Student: The site on this target looks awkward. A greasy patch sits among helices, with lysines, arginines and glutamates around it, so a binder has to bury oily side chains without stranding charge. The target is a transcriptional regulator of the HxlR family, from bacteria, and the binder is a nanobody. Here are the two chains.

Target sequence: MATQQKSLCPINLALEVFGDRWSLLIVRDMMFAGKRHFREFLQSEEGISSNILTERLGKLVECGVLGKTDDPTHKQKAIYSLTPMGIDLLPVVTQIGIWGRKHTAATKASGAPAAALEKGGPPLQKKMRASLRKAHLGRADTA

Starting nanobody: QVQLVESGGGLVQPGRSLRLSCAASGYISNIFYMAWYRQAPGKQRELVASILFDVDTYYADSVKGRFTISRDNGKNTVYLQMNSLKPEDTAVYYCNVLMSRYWGQGTQVTVSS

This is the structural model for those sequences.
């Protein structure tokens, strides 16, 4: 089997992880809407199908953006968590939202979260990161 | 099972106040973005107010200066303080998270003499 040389540009490598239609929307929903379970991700207004969601969650776990554990209250339901690699996507999702507000058809209402993220800057990012670490990494924040 | 439950609605006279509450249960993470919406009979649902983390981010023009969104620190409970209520504020009020198409039952607010 012939192997094709892959671009090692970090932008290209990052796009191989999250450059599809859905991966950053899943991350957005985990960070901003508190979603942790398969059925919750299906509630997105963008309307991801269950087949695509299954594949995308699997990819994000395999590449290390997400972890997957059993739900202690529902043995058949998995809990998805952001890893440290996944939490590092917070500034990426933030900058995509800020760019989208300025350059696309976002309304005053739909762009308001992005405007607040831009205004809040590094101090807000620091608080949000700390909250994500506590919720998704657990014991590191409770020791 | 994750749930959003609205409460605090009622029948009030114009000029009075109400405070709505939204309790999110079954979530194991803090919800960074929460918002209040309303839907009057025969109208589309509209965004009324939103909060990101601890900062209010949006008010509809029709409610600016009269309504205030807030939340308890570190909790998934948000409030809508509605002052100087008008008959045109009559609607079912809903809370929701970012870009979710799941909606609870809402809480009815009726402003009438």
């Amino acid at each position: 089997m012939a192997t094709q040389q892959k671009s090692l540009c970090p932008i290209n490598l990052a796009l191989e992880v999250f450059g599809d239609r859905w991966s950053l929307l899943i991350v957005r929903d985990m960070m901003f809407a508190g979603k942790r379970h398969f059925r919750e991700f299906l509630q997105s207004e963008e309307g991801i199908s269950s087949n695509i969601l299954t594949e995308r969650l699997g990819k994000l776990v395999e590449c290390g953006v997400l972890g997957k554990t059993d739900d202690p209250t529902h043995k058949q339901k998995a809990i998805y968590s952001l890893t440290p690699m996944g939490i590092d996507l917070l500034p990426v999702v933030t900058q995509i939202g800020i760019w989208g507000r300025k350059h696309t058809a976002a309304t005053k209402a739909s762009g308001a979260p992005a405007a607040a993220l831009e205004k809040g800057g590094p101090p807000l990012q620091k608080k949000m990161r700390a909250s994500l670490r506590k919720a998704h990494l657990g014991r590191a924040d409770t020791a | 099972q994750v749930q959003l439950v609205e409460s605090g609605g009622g029948l009030v006279q114009p000029g009075r106040s109400l405070r709505l509450s939204c309790a999110a249960s079954g979530y194991i993470s803090n919800i960074f973005y929460m918002a209040w919406y309303r839907q009057a009979p025969g109208k589309q649902r509209e965004l009324v107010a939103s909060i990101l983390f601890d900062v209010d981010t949006y008010y509809a023009d029709s409610v600016k200066g009269r309504f205030t969104i807030s939340r308890d620190n570190g909790k998934n409970t948000v409030y809508l303080q509605m002052n100087s209520l008008k008959p045109e504020d009559t609607a079912v009020y809903y809370c929701n998270v970012l870009m979710s198409r799941y909606w609870g039952q809402g809480t009815q607010v009726t402003v009438s003499s």

Tutor: One caution first: everything here about structure and binding is inferred by computation, and none of it has been observed in an experiment. Numbering simply runs along each chain, so it won't match the usual antibody schemes. In the modelled complex, the nanobody's Phe32, in CDR1, sits among the target's Met31, Phe32, Met128, Ser131 and Leu132. Phe53, in CDR2, packs on Leu124, Lys127, Met128 and Ser131, while CDR3 runs past the target's Arg28, Ala33 and the stretch from Leu42 to Glu45. The starting design is our first parent.

Student: Let's begin in CDR1 with I31L, which swaps one oily side chain for another of the same size. What happens?

Tutor: I31L is predicted to impair binding, so the parent stays. Both Ile31 and Leu31 pack on the target's Ala33. The differences are nearby: Tyr27 loses Gly34, Ile28 loses Ile79 and Leu98 loses Phe32, while Asn30 gains hydrogen bonds to the backbone of Met30 and Met31. Perhaps the changed side-chain shape disturbs its neighbours, since its own contact is kept.

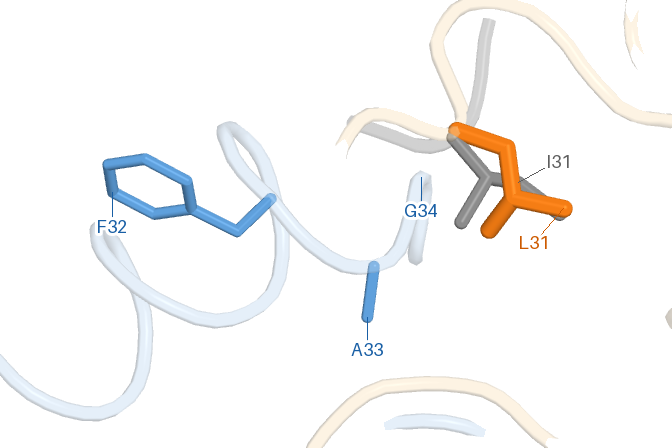
I31L in close-up, with the old side chain gray, the new one orange and the target's Phe32, Ala33 and Gly34 blue. These views use one predicted model apiece and draw its polar contacts as dashes; the text follows the consensus of the predictions, so the two can differ.

Student: The next mutant carries two mutations, I28L in CDR1 and D56Y in CDR2. How does it do?

Tutor: The pair is predicted to improve binding, and it becomes the new parent. Ile28 packs on the target's Arg36 and Ile79; Leu28 keeps both and adds His37. Neither Asp56 nor Tyr56 has a steady contact with the target. The wider reach of Leu28 may help, but with two mutations made together the credit can't be divided.

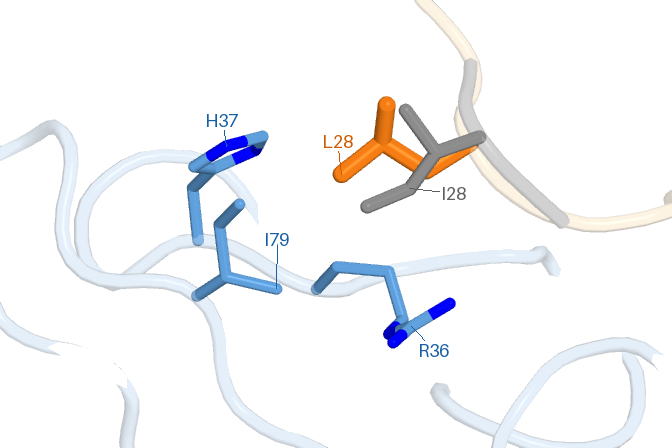
I28L in close-up, with the target's Arg36, His37 and Ile79.

Student: What about R101K, at the end of CDR3? The positive charge is kept.

Tutor: Binding is predicted to stay about the same, and the parent is retained. The Arg101 side chain hydrogen-bonds to the backbone of the target's Leu42, and Lys101 loses that bond. Yet the backbone-to-backbone bond with Gln43 survives, as does the packing on Gln43, Ser44 and Glu45. What persists is probably what matters most here.

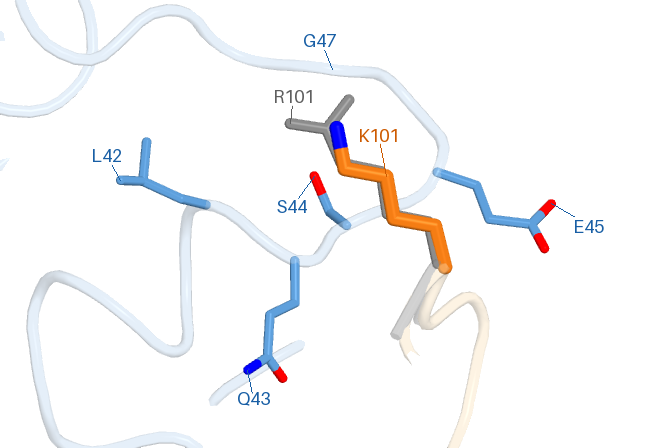
R101K in close-up, with the target's Leu42, Gln43, Ser44, Glu45 and Gly47.

Student: Then V97I, also in CDR3, which adds a single carbon.

Tutor: That mutation is predicted to impair binding, and the parent doesn't change. Val97 packs on the target's Ala33, and so does Ile97, so the listed contacts don't account for the loss. A tight fit against Ala33, with little room for a bulkier side chain, is a possible reason.

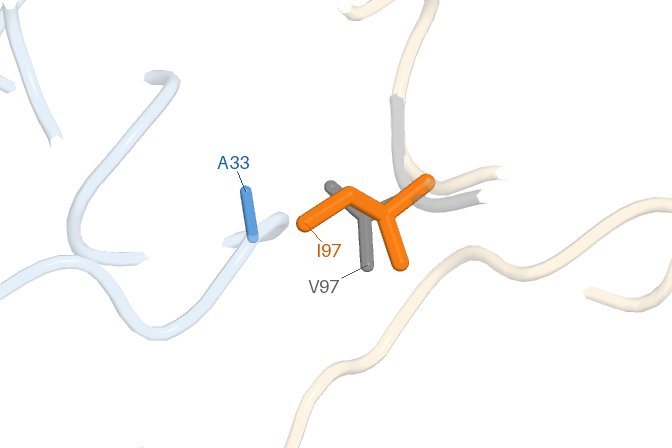
V97I in close-up, with the target's Ala33.

Student: Now Y56W in CDR2 together with S100A in CDR3.

Tutor: This double mutant is predicted to impair binding, leaving the parent in place. Residue 56 has no steady contact as either Tyr or Trp. Ser100 only grazes the target's Gln43 and Glu45, and Ala100 grazes Gln43 alone. Arg101 also loses its hydrogen bond to the backbone of Leu42, but R101K lost that same bond at no predicted cost, so it is a weak explanation. The contacts don't settle which mutation does the harm.

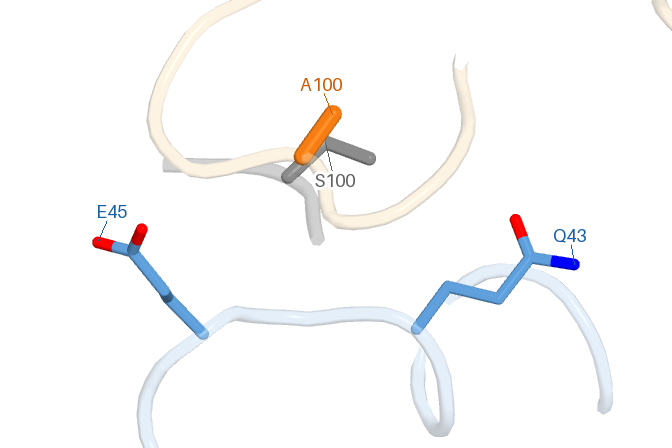
S100A in close-up, with the target's Gln43 and Glu45.

Student: Back to CDR1 for F32R, which puts a long, charged side chain where an aromatic ring was.

Tutor: F32R is predicted to impair binding severely, and the parent holds. Phe32 packs on the target's Met31, Phe32, Met128, Ser131 and Leu132, and its backbone pairs with that of the target's Phe32. For Arg32 the model gives no placement that can be trusted, so its new contacts can't be described. The likely reason is that a positive charge is poorly suited to such an oily pocket.

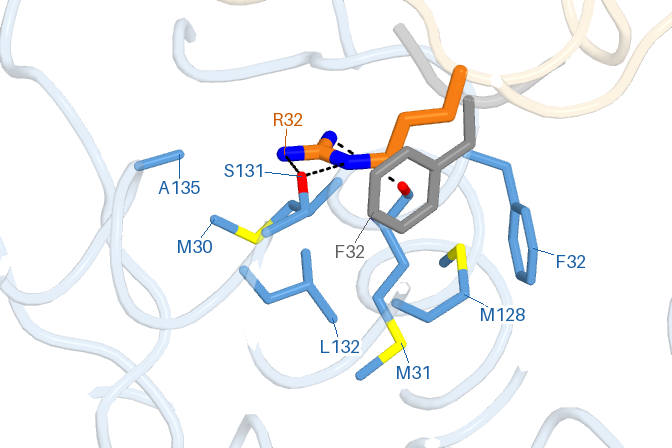
F32R in close-up, with the target's Met30, Met31, Phe32, Met128, Ser131, Leu132 and Ala135.

Student: And N30F, two positions earlier in the same loop? It trades a polar side chain for an aromatic one.

Tutor: N30F is predicted to improve binding, and this mutant is the parent from here on. The contacts don't explain why. Asn30 lightly touches the target's Met31, Gly34 and Ser131, and Phe30 lightly touches only Ser131. Since the mutation was made alone, the predicted gain does belong to it, even though its cause is unclear.

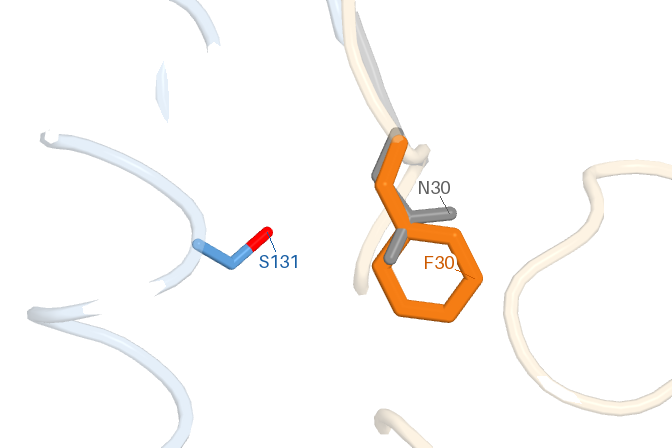
N30F in close-up, with the target's Ser131.

Student: Next come V55E in CDR2 and S100T in CDR3, made together.

Tutor: Together they are predicted to improve binding, and the double mutant takes over as parent. Thr100 turns Ser100's passing touch into a hydrogen bond with the target's Lys35 and packing on Lys35 and Gln43. Residue 55 has no steady contact, before or after. Next to it, though, Tyr56 now packs on Ala116, Gly120 and Leu124, while Thr57 gives up Ala116. Thr100's firmer hold probably contributes, but V55E can't be ruled in or out.

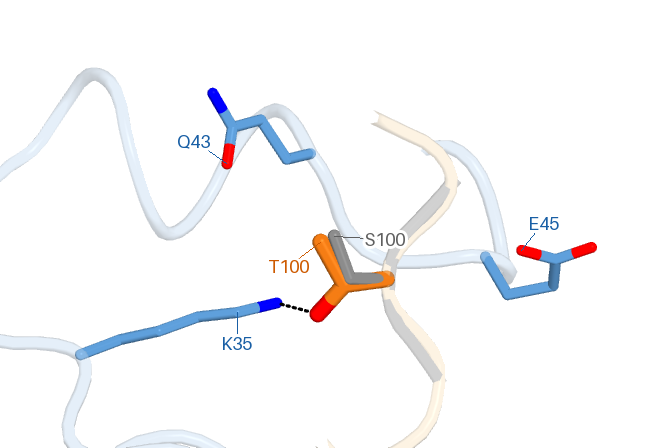
S100T in close-up, with the target's Lys35, Gln43 and Glu45.

Student: CDR3 again, with V97M. This side chain is longer and more flexible than valine.

Tutor: V97M is predicted to impair binding, so the parent is kept. Met97 still packs on the target's Ala33, just as Val97 does, but Tyr27 loses its packing on Gly34. As with V97I, the direct contact survives and the prediction still falls, which fits the idea that this spot favors a compact side chain.

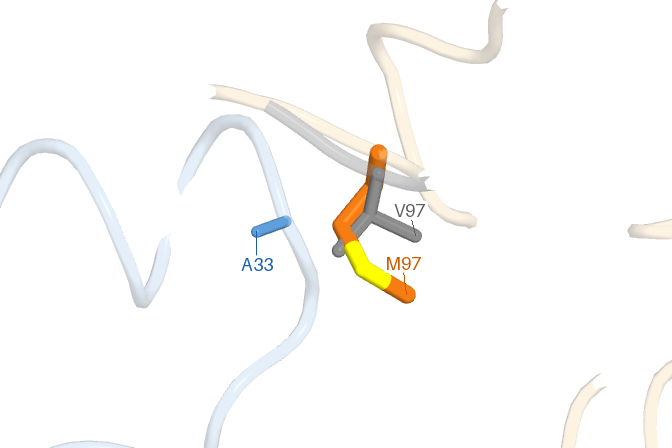
V97M in close-up, with the target's Ala33.

Student: Now two CDR2 mutations at once, F53A and Y58K.

Tutor: Binding is predicted to be impaired severely, and the parent stands. Phe53 packs on the target's Leu124, Lys127, Met128 and Ser131; Tyr58 packs on Lys108, Ala109 and Ala112. Neither replacement has a reliable modelled position. Ala53 is too small to fill a phenylalanine's space, and Lys58 would bring positive charge towards Lys108. Either could do the damage, and this mutant can't separate them.

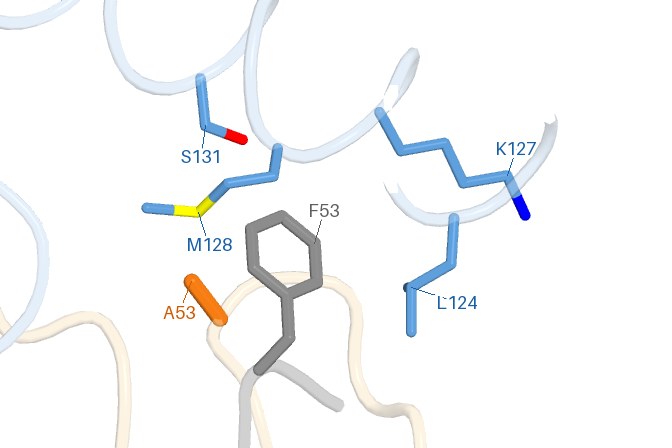
F53A in close-up, with the target's Leu124, Lys127, Met128 and Ser131.

Student: What if F32A in CDR1 is combined with R101K in CDR3?

Tutor: The combination is predicted to impair binding, so we keep the parent. Ala32 retains the backbone pairing and packing with the target's Phe32 but loses Met31, Met128, Ser131 and Leu132. Lys101 gives up only Ser44. Further off, Phe53 loses Leu124 and Thr100 loses its packing on Lys35. R101K alone made little predicted difference in an earlier parent, so the emptied pocket at position 32 is the likelier cause.

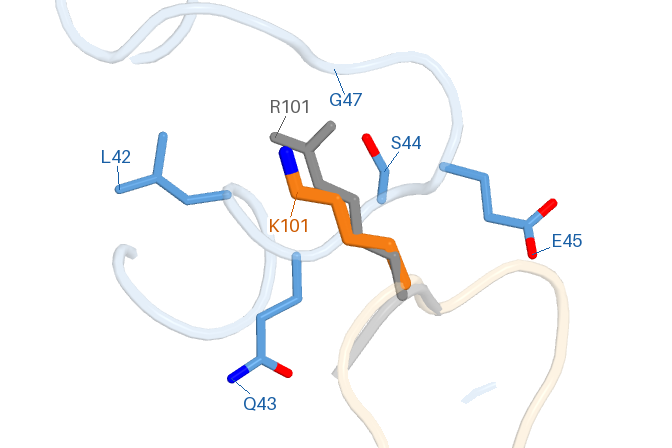
R101K in close-up, with the target's Leu42, Gln43, Ser44, Glu45 and Gly47.

Student: Consider Y33R in CDR1 with F53L in CDR2.

Tutor: The pair is predicted to impair binding severely, and the parent remains. Tyr33 packs on the target's Pro113 and pairs through its backbone with Phe32, while Phe53 covers Leu124, Lys127, Met128 and Ser131. The model can't place Arg33 or Leu53 with confidence. Losing an aromatic ring at both positions is a plausible reason, but the share due to each is unknown.

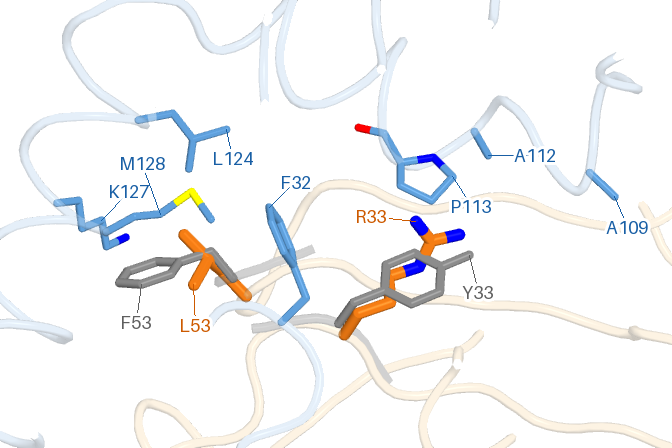
Y33R and F53L in close-up, with the target's Phe32, Ala109, Ala112, Pro113, Leu124, Lys127 and Met128.

Student: Then F32V in CDR1 with T100K in CDR3.

Tutor: This one is predicted to impair binding severely as well, and the parent is unchanged. Val32 keeps the target's Phe32 and Met128 but loses Met31, Ser131 and Leu132. Lys100 loses the hydrogen bond and packing with Lys35, settling instead on Glu45 and a backbone pairing with Gln43. Leu52 also loses Ala116 and Leu117. A smaller side chain in the pocket and a lysine brought in near Lys35 both look unfavorable, and they can't be weighed separately.

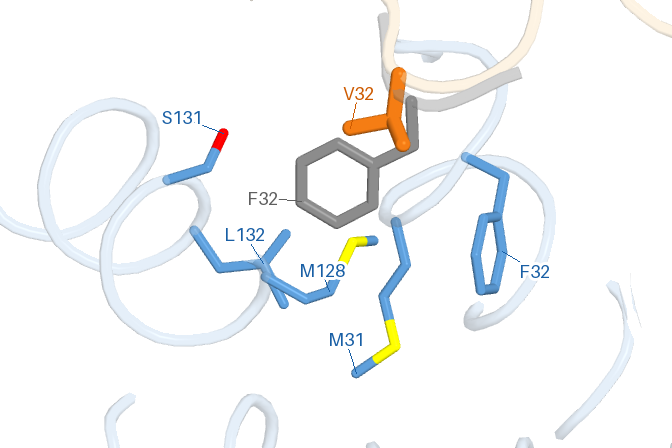
F32V in close-up, with the target's Met31, Phe32, Met128, Ser131 and Leu132.

Student: How about Y27V in CDR1 with F53Y in CDR2? The second adds only a hydroxyl.

Tutor: Again binding is predicted to be severely impaired, and the parent carries on. Val27 loses Tyr27's packing on the target's Gly34. Tyr53 keeps Leu124, Lys127 and Met128 but drops Ser131. Thr100 also exchanges its Lys35 contacts for a hydrogen bond to the backbone of Gln43. These shifts look small beside the size of the predicted loss, so the cause stays open, as does the blame between the two mutations.

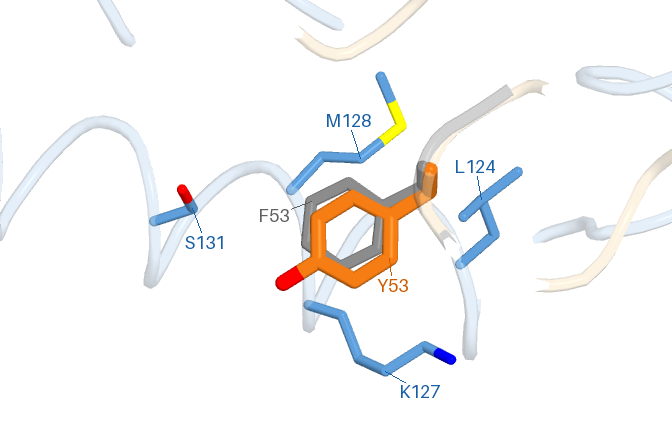
F53Y in close-up, with the target's Leu124, Lys127, Met128 and Ser131.

Student: Next, L52V in CDR2 alongside V97I in CDR3.

Tutor: The double mutant is predicted to impair binding, and the parent is not replaced. Leu52 packs on the target's Phe32, Ala116 and Leu117; the shorter Val52 keeps only Ala116 and picks up Pro113. Ile97 still packs on Ala33, and Thr100 loses its packing on Lys35 and Gln43. V97I was already unfavorable by itself in an earlier parent, so L52V can't be held responsible on this evidence.

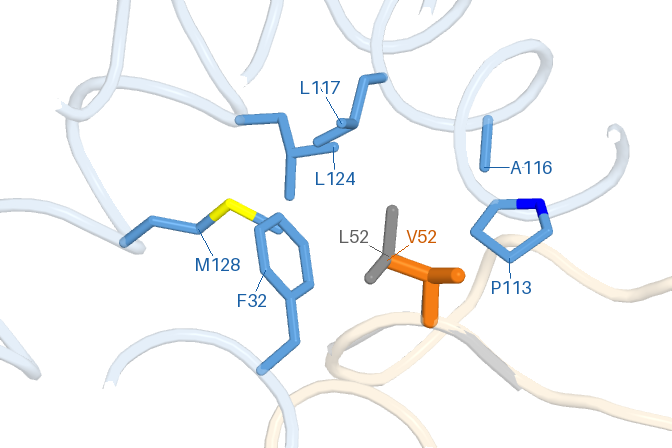
L52V in close-up, with the target's Phe32, Pro113, Ala116, Leu117, Leu124 and Met128.

Student: F32Y, then. It keeps the ring and adds a hydroxyl that could hydrogen-bond.

Tutor: F32Y is predicted to impair binding severely, and the parent stays put. The hydrogen bonds do appear in the model, to the target's Ser131 and to the backbone of Leu132. Tyr32 also keeps the packing on Phe32, Met128, Ser131 and Leu132, losing Met31. The likely lesson is that burying a polar hydroxyl in this oily pocket costs more than the new bonds repay.

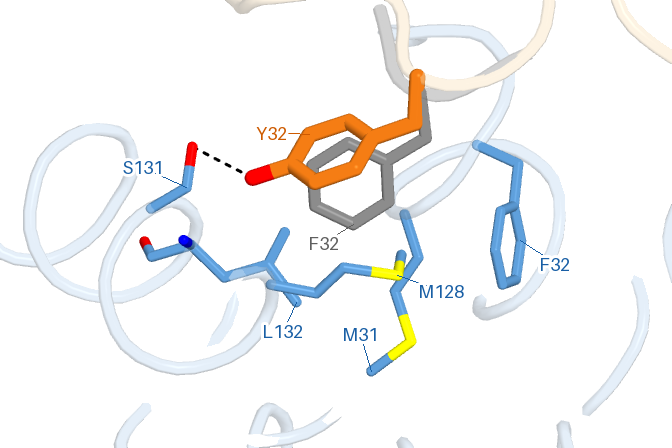
F32Y in close-up, with the target's Met31, Phe32, Met128, Ser131 and Leu132.

Student: And L98E in CDR3, which exchanges an oily side chain for an acidic one?

Tutor: L98E is predicted to impair binding, so the parent is kept. Leu98 packs on the target's Arg28 and Phe32. Glu98 loses both and only brushes Glu45, Ser110 and Pro113. Met99 gains a backbone hydrogen bond to Lys35 but loses its packing on Glu45. A negative charge that finds no positive partner, and lies near Glu45, is a reasonable explanation.

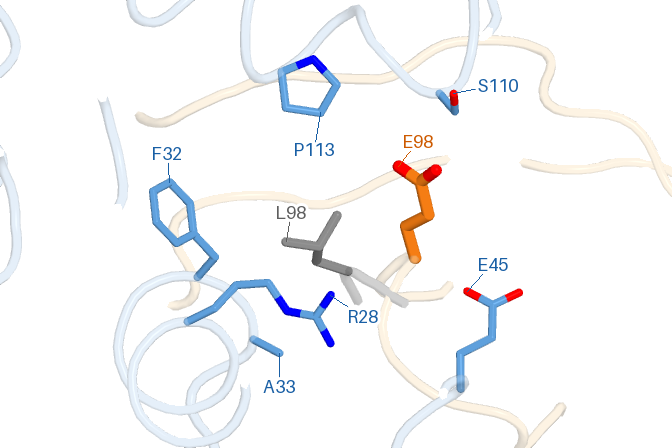
L98E in close-up, with the target's Arg28, Phe32, Ala33, Glu45, Ser110 and Pro113.

Student: What does Y102L do, at the far end of CDR3?

Tutor: Very little: predicted binding is about the same, and the parent is retained. Tyr102 packs on the target's Gln43, whereas Leu102 just skims it. That contact probably contributes little to the predicted binding.

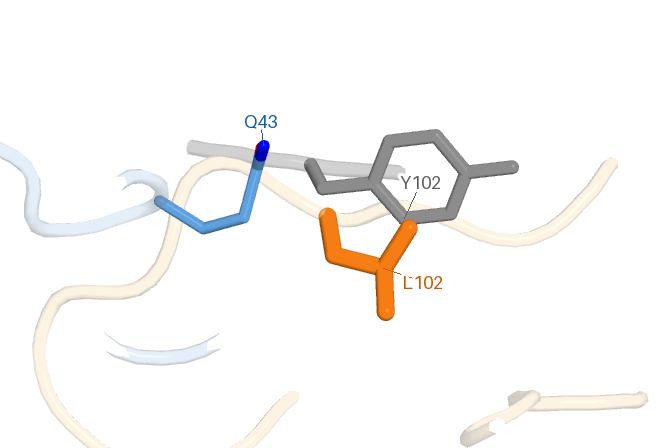
Y102L in close-up, with the target's Gln43.

Student: So which design comes out on top?

Tutor: The mutant that brought in V55E and S100T, which also carries I28L, D56Y and N30F. It is predicted to bind far better than the starting design.

Best design: QVQLVESGGGLVQPGRSLRLSCAASGYLSFIFYMAWYRQAPGKQRELVASILFDEYTYYADSVKGRFTISRDNGKNTVYLQMNSLKPEDTAVYYCNVLMTRYWGQGTQVTVSS

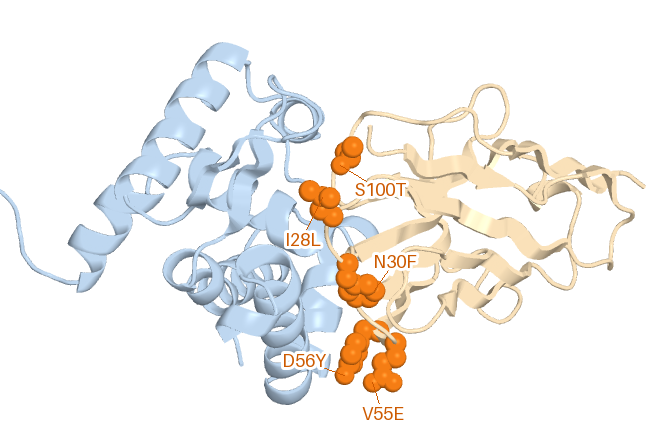
The whole complex, with the target pale blue, the nanobody pale orange and the side chains that differ from the start shown as orange spheres.

Student: What, then, does this target want from a binder?

Tutor: The predictions favor a phenylalanine at position 32, in the pocket formed by the target's Met31, Phe32, Met128, Ser131 and Leu132. Arg and Tyr each fail there alone, and Ala and Val fail in combinations, so the side chain should be large, aromatic and free of polar groups. Phe53 appears to need the same character, though Ala, Leu and Tyr were each tried there only beside another mutation.

Against Ala33, keep Val97 and Ile31: Ile and Met are unfavorable at 97, and Leu is at 31. Leu98 should stay oily rather than acidic. Leu28 and Tyr56 arrived together in a favorable pair, and Thr100 came with Glu55 in another, so those are sensible choices whose separate worth is unproven. Phe30 is favored on its own, for reasons the contacts don't show. Arg101 and Tyr102 tolerate Lys and Leu, leaving some freedom at the end of CDR3.

Above all, avoid placing charge in the oily pocket, and be wary of adding lysine or arginine near the target's own lysines. Asp54 and Asp61, which form modelled salt bridges with Lys127 and Lys108, show the kind of charge that suits that rim, although neither was tested by mutation.